User: The target is a protein-tyrosine-phosphatase from oysters (Ostreidae), and the binder is a nanobody.

Target: MTWLTRRQCENYQRMDVDEILPGVFISGCSPAADKEILQRLQITHIVNMASLFGNKFPENFSYLKIEIEDSEDEEIKKHFYGVFKFVENTLTLGGRVLIHCNAGVSRAGTMVTAYVMKSKGMNLKDALKFVRSRRKNNPVTPNDGFLRELKKFERQLISVKVIK

Starting nanobody: QVQLQESGGGLVQPGGSLRLSCAASGFTSAMSLLSWVRQAPGEGREWVSTIGSSSGTTYYADSVEGRFTIARDNVKNTLYLLMDSLKSDDTAVYYCARGDPYQRYDYDVYWGQGTQVTVSS

A model of the two together, with the target as the first chain:
Amino acid sequence: MTWLTRRQCENYQRMDVDEILPGVFISGCSPAADKEILQRLQITHIVNMASLFGNKFPENFSYLKIEIEDSEDEEIKKHFYGVFKFVENTLTLGGRVLIHCNAGVSRAGTMVTAYVMKSKGMNLKDALKFVRSRRKNNPVTPNDGFLRELKKFERQLISVKVIK
Amino acid sequence: QVQLQESGGGLVQPGGSLRLSCAASGFTSAMSLLSWVRQAPGEGREWVSTIGSSSGTTYYADSVEGRFTIARDNVKNTLYLLMDSLKSDDTAVYYCARGDPYQRYDYDVYWGQGTQVTVSS
Repeated sequence: MTWLTRRQCENYQRMDVDEILPGVFISGCSPAADKEILQRLQITHIVNMASLFGNKFPENFSYLKIEIEDSEDEEIKKHFYGVFKFVENTLTLGGRVLIHCNAGVSRAGTMVTAYVMKSKGMNLKDALKFVRSRRKNNPVTPNDGFLRELKKFERQLISVKVIK
Repeated sequence: QVQLQESGGGLVQPGGSLRLSCAASGFTSAMSLLSWVRQAPGEGREWVSTIGSSSGTTYYADSVEGRFTIARDNVKNTLYLLMDSLKSDDTAVYYCARGDPYQRYDYDVYWGQGTQVTVSS
């Protein structure tokens, strides 16, 4: 397990990082392991969704670690509001946040898509399109379980009138 | 318990200077961001400046860069905003704000009560 996760991370491009909303970035694990890139982007806070990937620079950045696998059985939606609060508080303080997993396509992609749905009042289809327009080289692709969780979240947002 | 109390606001003419202070208690972490945020009448909150509590790195909104200076006295646990070359557009209530030092789901932003800055001729 650990060897495969490290090898997968070492194979990702170091500049595989995109800004989806002002101050909100998505990446795979390689940019998350590169202090120079993180500092150039003025990242202050990191949401680490790669369960076997450690927080690399705990003395330089504030971390929220989400222990979750890229598996259809994972209940990713239960983490949405905690991460949203971390992101919103970061932005309020003038900080910049990176949300990452191993490849930046499923776990982090689901989380960023959910945040766009909630913060911009977009339905799932439009939020995915928006996020993919900002992350073209490694497009967000939630696994099928995460898609079901996003559809549940969409229904919740409709019921409380965040999405019309 | 975290408490923030701003002071130093007042009435000043354009081109003038002010120093805002924010006394803090209950903060022990080096990882919190310390920020000034302002709100003009009838407008939303506008981020002004941030300093990392351990790094000392400073950040400024474009509208104030070169005119405002953020600083912290770690011994006194006091955050400062030195405002020079004040303009009428700087008129606002100024709040200090700090994040919870721990990375938890209950992460909160702590706000002071604000201090009024008025720039008018």

What is the site like?

Model: It combines a helical stretch of the target, including H79, K85, F86, N89 and L93, with strand residues such as H45 and L64 and loops around Q42, P58 to F61, and G94. Numbering is sequential along each chain, not by an antibody scheme. Every structure and outcome here is a model's prediction, with nothing measured in an assay. Each design is compared with the parent, the best design so far.

User: What does R98K+Y105F do in the nanobody's CDR3?

Model: The starting nanobody has no reliable placement on the target, so what R98 and Y105 touch is unknown. By the model, this design is less likely to bind. Both substitutions are conservative, but the position remains uncertain and no contacts explain the drop.

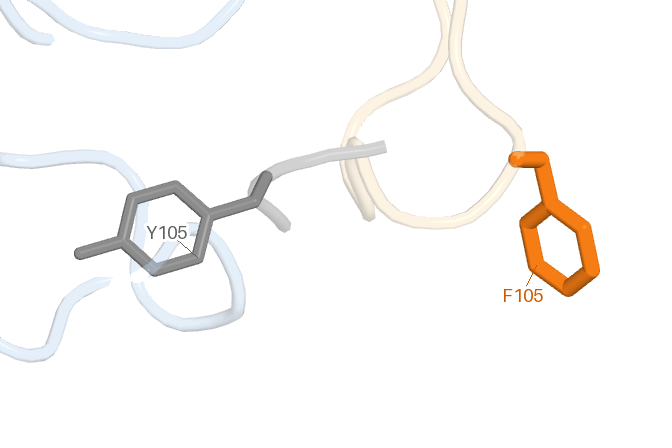
Y105F, with the parent laid onto the new pose, shows the old side chain in gray and the new in orange, with no target residue (otherwise blue) near enough to draw. Only one of the repeated predictions is pictured each time, with dashes for its possible hydrogen bonds; a bond that most other predictions lack is treated as absent in the text.

User: And M31S+Q103A?

Model: M31 in CDR1 and Q103 in CDR3 have no known partners. Shortening both lowers the predicted chance of binding, and the nanobody still finds no definite site.

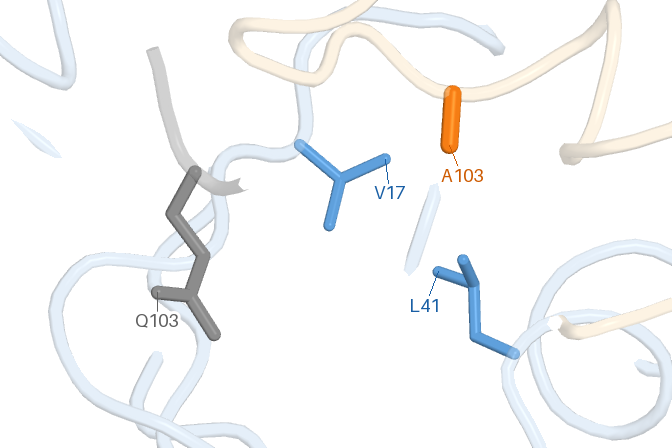
Q103A is shown with target V17 and L41, the parent laid onto the new pose.

User: What about Q103L+Y107E?

Model: This makes one CDR3 position hydrophobic and swaps an aromatic ring for an acid at another, with neither original contact known. The model finds binding less likely. No dependable complex emerges to say why.

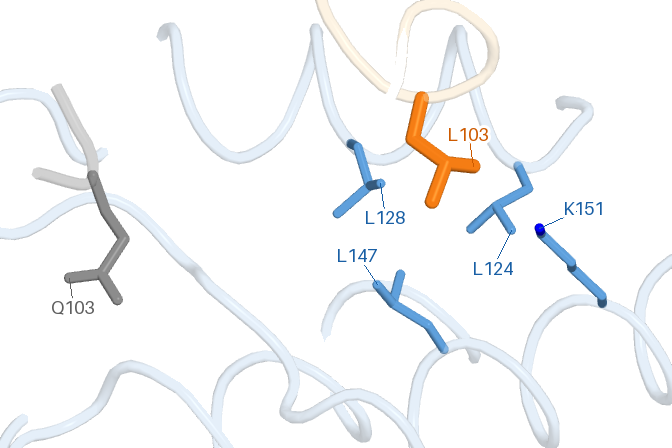
Q103L appears with target L124, L128, L147 and K151, the parent overlaid on the new pose.

User: How does L33H+Y59Q fare?

Model: L33 lies in CDR1 and Y59 in CDR2, both without assignable contacts. The design is computed to be less likely to bind. Its placement is unsettled, and the two effects cannot be separated.

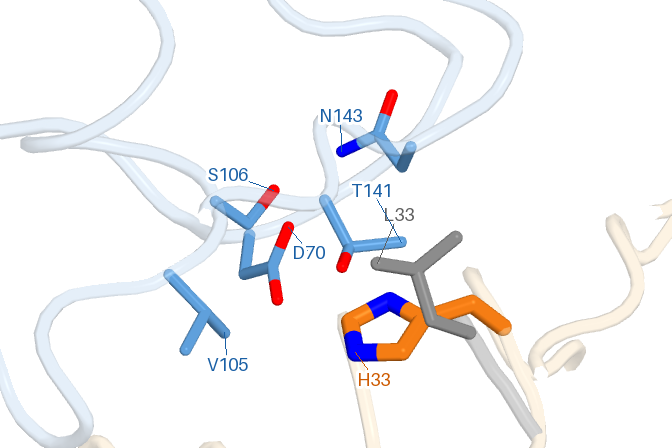
L33H is drawn with target D70, V105, S106, T141 and N143, the parent laid onto the new pose.

User: What happens with M31H+D106Q?

Model: It puts a ring in CDR1 and removes a negative charge from CDR3, at positions whose partners are undetermined. Binding becomes less likely in the prediction, with no trustworthy interface to interpret.

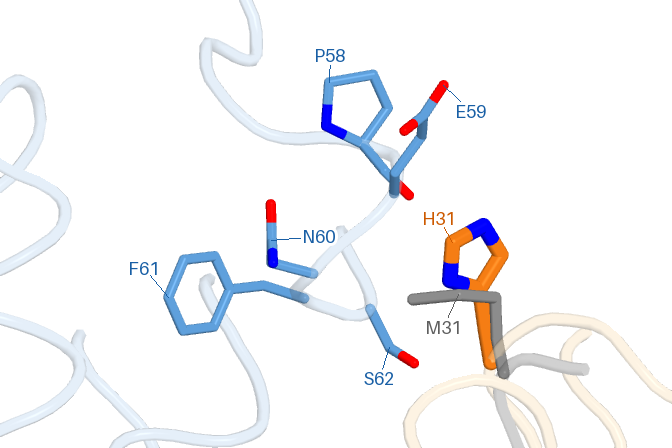
M31H is shown with target P58, E59, N60, F61 and S62.

User: And M31N alone?

Model: The methionine, whose surroundings are unknown, gives way to a shorter, polar amide. The model rates this design less likely to bind, and it cannot place N31 against the target with any certainty.

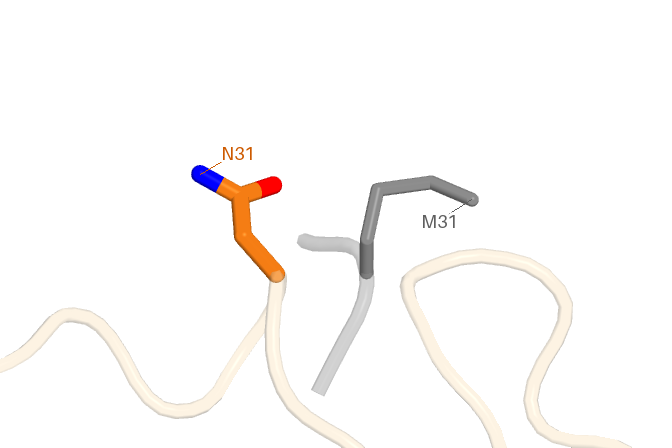
M31N is shown with the parent overlaid on the new pose and no target residue close enough to draw.

User: What does Y107H do?

Model: Y107 in CDR3 has no established contact in the parent. With the smaller histidine ring there, predicted binding is less likely. The structure is too uncertain to supply a reason.

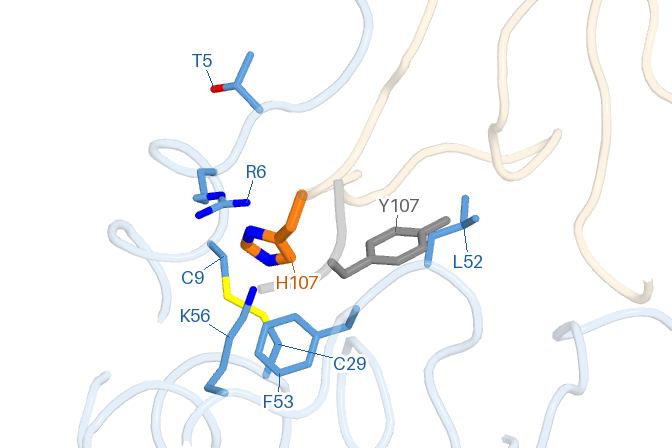
Y107H appears with target residues including R6, C9, L52 and F53, the parent laid onto the new pose.

User: How about Q103E+Y107N?

Model: CDR3 gains an acid and loses a ring, again without known contacts to start from. This design also comes out of the model less likely to bind, with no settled position. All three designs replacing Y107 fall behind, which hints that tyrosine is useful, though only Y107H isolates it.

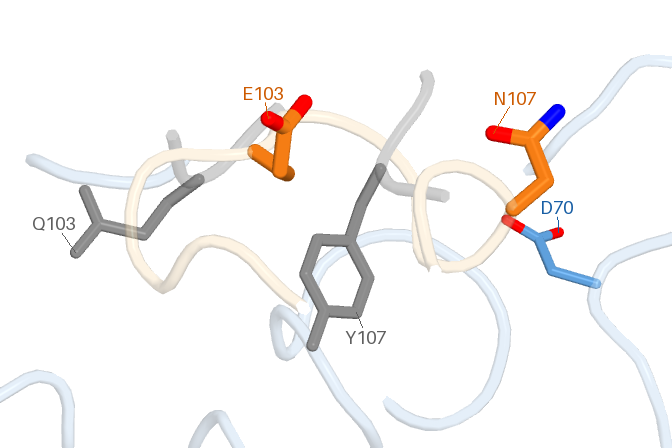
Q103E+Y107N is drawn with target D70, the parent overlaid on the new pose.

User: And S35L+D108Q?

Model: The small S35 in CDR1 becomes bulky and D108 in CDR3 loses its charge, neither having a defined partner. The computed likelihood of binding falls, and how this design would dock is unclear.

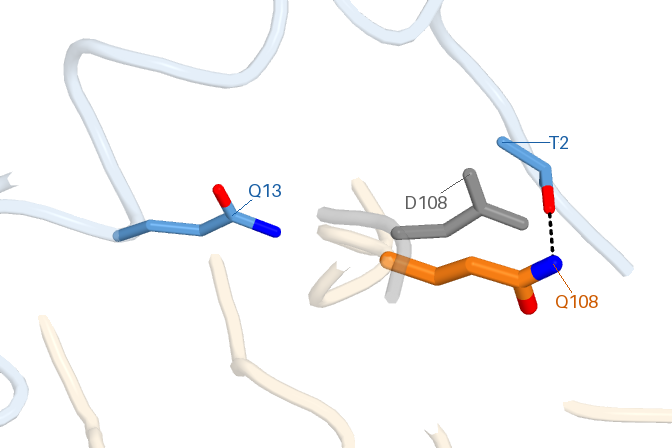
D108Q is shown with target T2 and Q13, the parent laid onto the new pose.

User: What about S35R+D108N?

Model: The same two unplaced residues become a long cation and a neutral amide. Binding is again predicted to be less likely, without a reliable complex. Both designs enlarge position 35 and neutralize 108, so either change might be responsible.

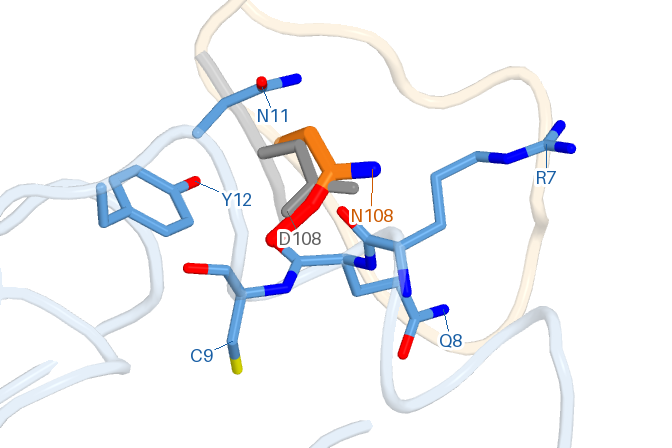
D108N appears with target R7, Q8, C9, N11 and Y12, the parent overlaid on the new pose.

User: What does L33D do?

Model: It replaces the CDR1 leucine, contacts unknown, with an acid. The model makes this less likely to bind, so the starting nanobody remains the parent. Placement stays doubtful, but together with L33H+Y59Q this may indicate a preference for a hydrophobic side chain.

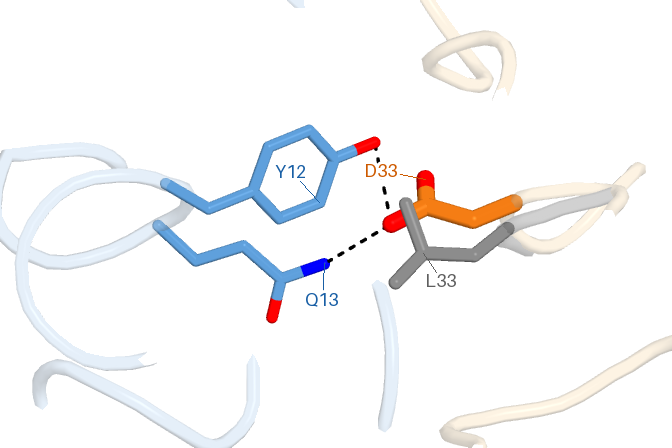
L33D is drawn with target Y12 and Q13, the parent laid onto the new pose.

User: How does M31N+G52Q fare?

Model: Neither M31 in CDR1 nor G52 in CDR2 has a known partner. This design is more likely to bind, by the model, and becomes the parent. The nanobody now has a defined position, with N31 hydrogen bonding to the backbone of target P58, and Q52 to that of target N60. Amides suit a loop with exposed backbone because they both donate and accept hydrogen bonds. Since M31N alone does worse, G52Q appears to make the difference, though it may need N31 alongside it.

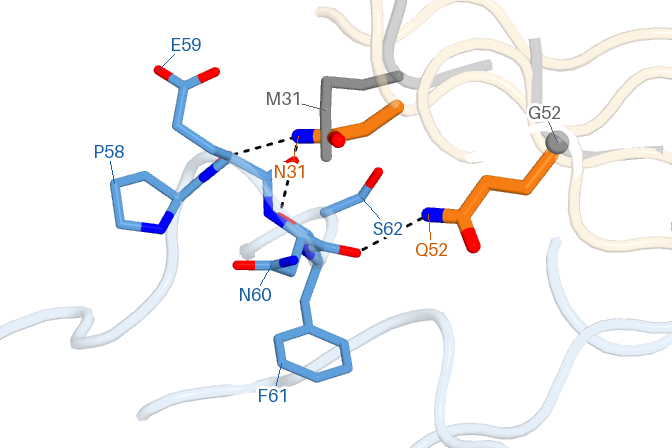
M31N+G52Q is shown with target P58, E59, N60, F61 and S62.

User: And R104N?

Model: R104 in CDR3 only grazes target L64. The substitution raises the predicted chance of binding and is carried forward. N104 makes the same marginal contact, so the interface does not explain the gain. Perhaps a long, charged side chain is a burden where it has no partner.

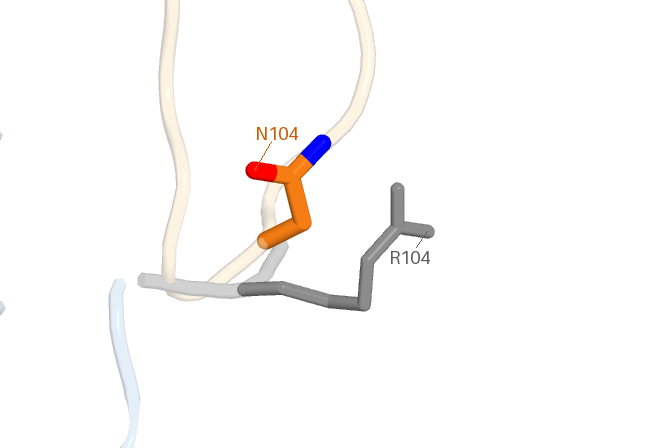
R104N is shown with no target residue near enough to draw.

User: What happens with N31K+V109A?

Model: In the parent, N31 hydrogen bonds to the backbone of target P58 and F61, while V109 in CDR3 rests against target N89 and L93. The model finds this design far less likely to bind, and the parent stays. The nanobody no longer has a dependable position. Lysine probably cannot reproduce the short amide's bonds, and alanine would cover less of the helix, but their shares in the loss are unknown.

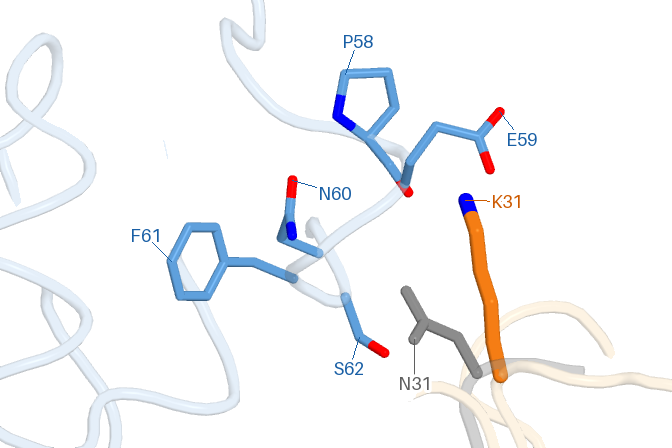
N31K appears with target P58, E59, N60, F61 and S62, the variant laid onto the parent's pose.

User: What about Q103E+Y105H?

Model: Q103 lies against target S62 and Y63 and hydrogen bonds to the Y63 backbone. Y105 nestles against target L64, I66, H79 and G82. Predicted binding is about as likely as before, so the parent is kept. E103 has no lasting contact, and H105 just brushes L64. The contacts do not explain why losing so much costs so little.

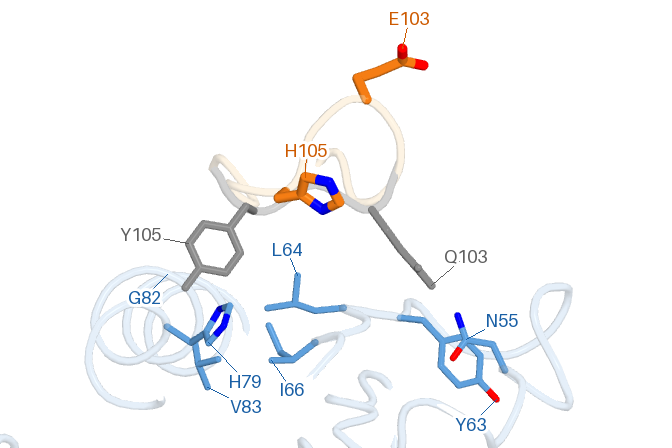
Q103E+Y105H is drawn with target N55, Y63, L64, I66, H79, G82 and V83.

User: And L34M+Q103P?

Model: L34 in CDR1 makes no consistent target contact, while Q103 has its packing and backbone bond at target S62 and Y63. Binding is more likely in the model, and both substitutions pass into the parent. M34 likewise has no steady partner. P103 gives up the glutamine's contacts and sits against target F86, and nanobody Y105 loses its packing with target L64. Proline's nonpolar ring suits an aromatic neighbor and may stiffen CDR3, although M34 could contribute indirectly.

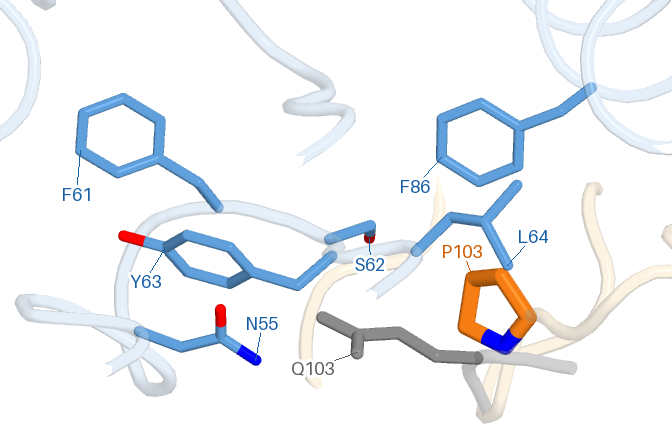
Q103P is shown with target N55, F61, S62, Y63, L64 and F86.

User: What does R98S+V109I do?

Model: R98 only skims target L93, and V109 leans on target N89 and L93. The model favors this design as more likely to bind, making it the parent. S98 still skims L93, while I109 keeps the valine's contacts and adds target T92. Elsewhere, nanobody Y105 regains target L64, and nanobody N31 loses a backbone hydrogen bond to target S62. The larger isoleucine plausibly covers the helix better, but removing a little-used arginine may also help.

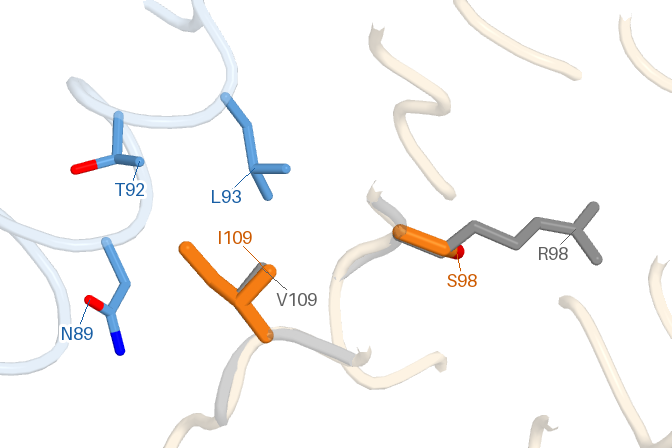
R98S+V109I appears with target N89, T92 and L93.

User: Which design ranks best overall?

Model: That one, carrying M31N+L34M+G52Q+R98S+Q103P+R104N+V109I. By the model, it is far more likely to bind than the start, and its interface is predicted with confidence.

Its sequence: QVQLQESGGGLVQPGGSLRLSCAASGFTSANSLMSWVRQAPGEGREWVSTIQSSSGTTYYADSVEGRFTIARDNVKNTLYLLMDSLKSDDTAVYYCASGDPYPNYDYDIYWGQGTQVTVSS

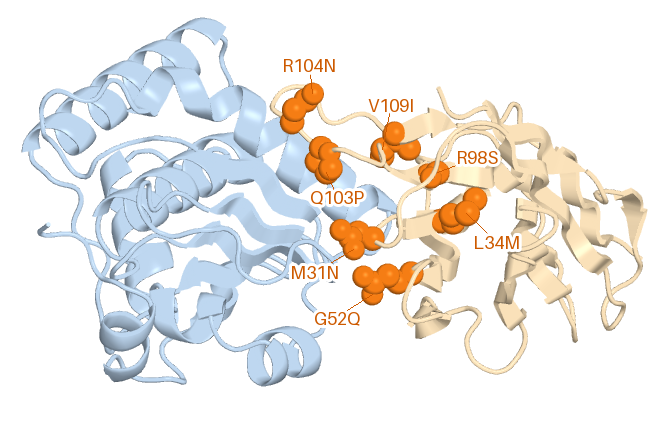
The whole final complex shows the target in pale blue and the nanobody in pale orange, with side chains that differ from the start as orange spheres.

User: What does this target want from a binder?

Model: The predictions favor polar side chains that reach the target's backbone. The amides of nanobody N31 and Q52 bond to the target loop from P58 to F61, and the small hydroxyls of nanobody S35 and T50 bond to the backbone of target L93.

They also favor nonpolar and aromatic cover. Nanobody L33 lies on target T44, H45 and L93, P103 on target F86, and I109 on target N89, T92 and L93. Nanobody Y107 packs against target H45, F86 and N89, hydrogen bonding to H45. Nanobody Y105 reaches target L64 and H79, though it tolerates histidine when paired with Q103E. Nanobody W47, Y59 and W111 add packing on target G94, Q42 and T92, respectively. For charge, the nanobody's acidic D106 and D108 both form salt bridges with target K85.

The predictions argue against an acid at nanobody position 33 or histidine at 107. Less certainly, because these substitutions come in pairs, they disfavor bulk at 35, neutralizing 106 or 108, and lysine at 31 combined with a smaller side chain at 109.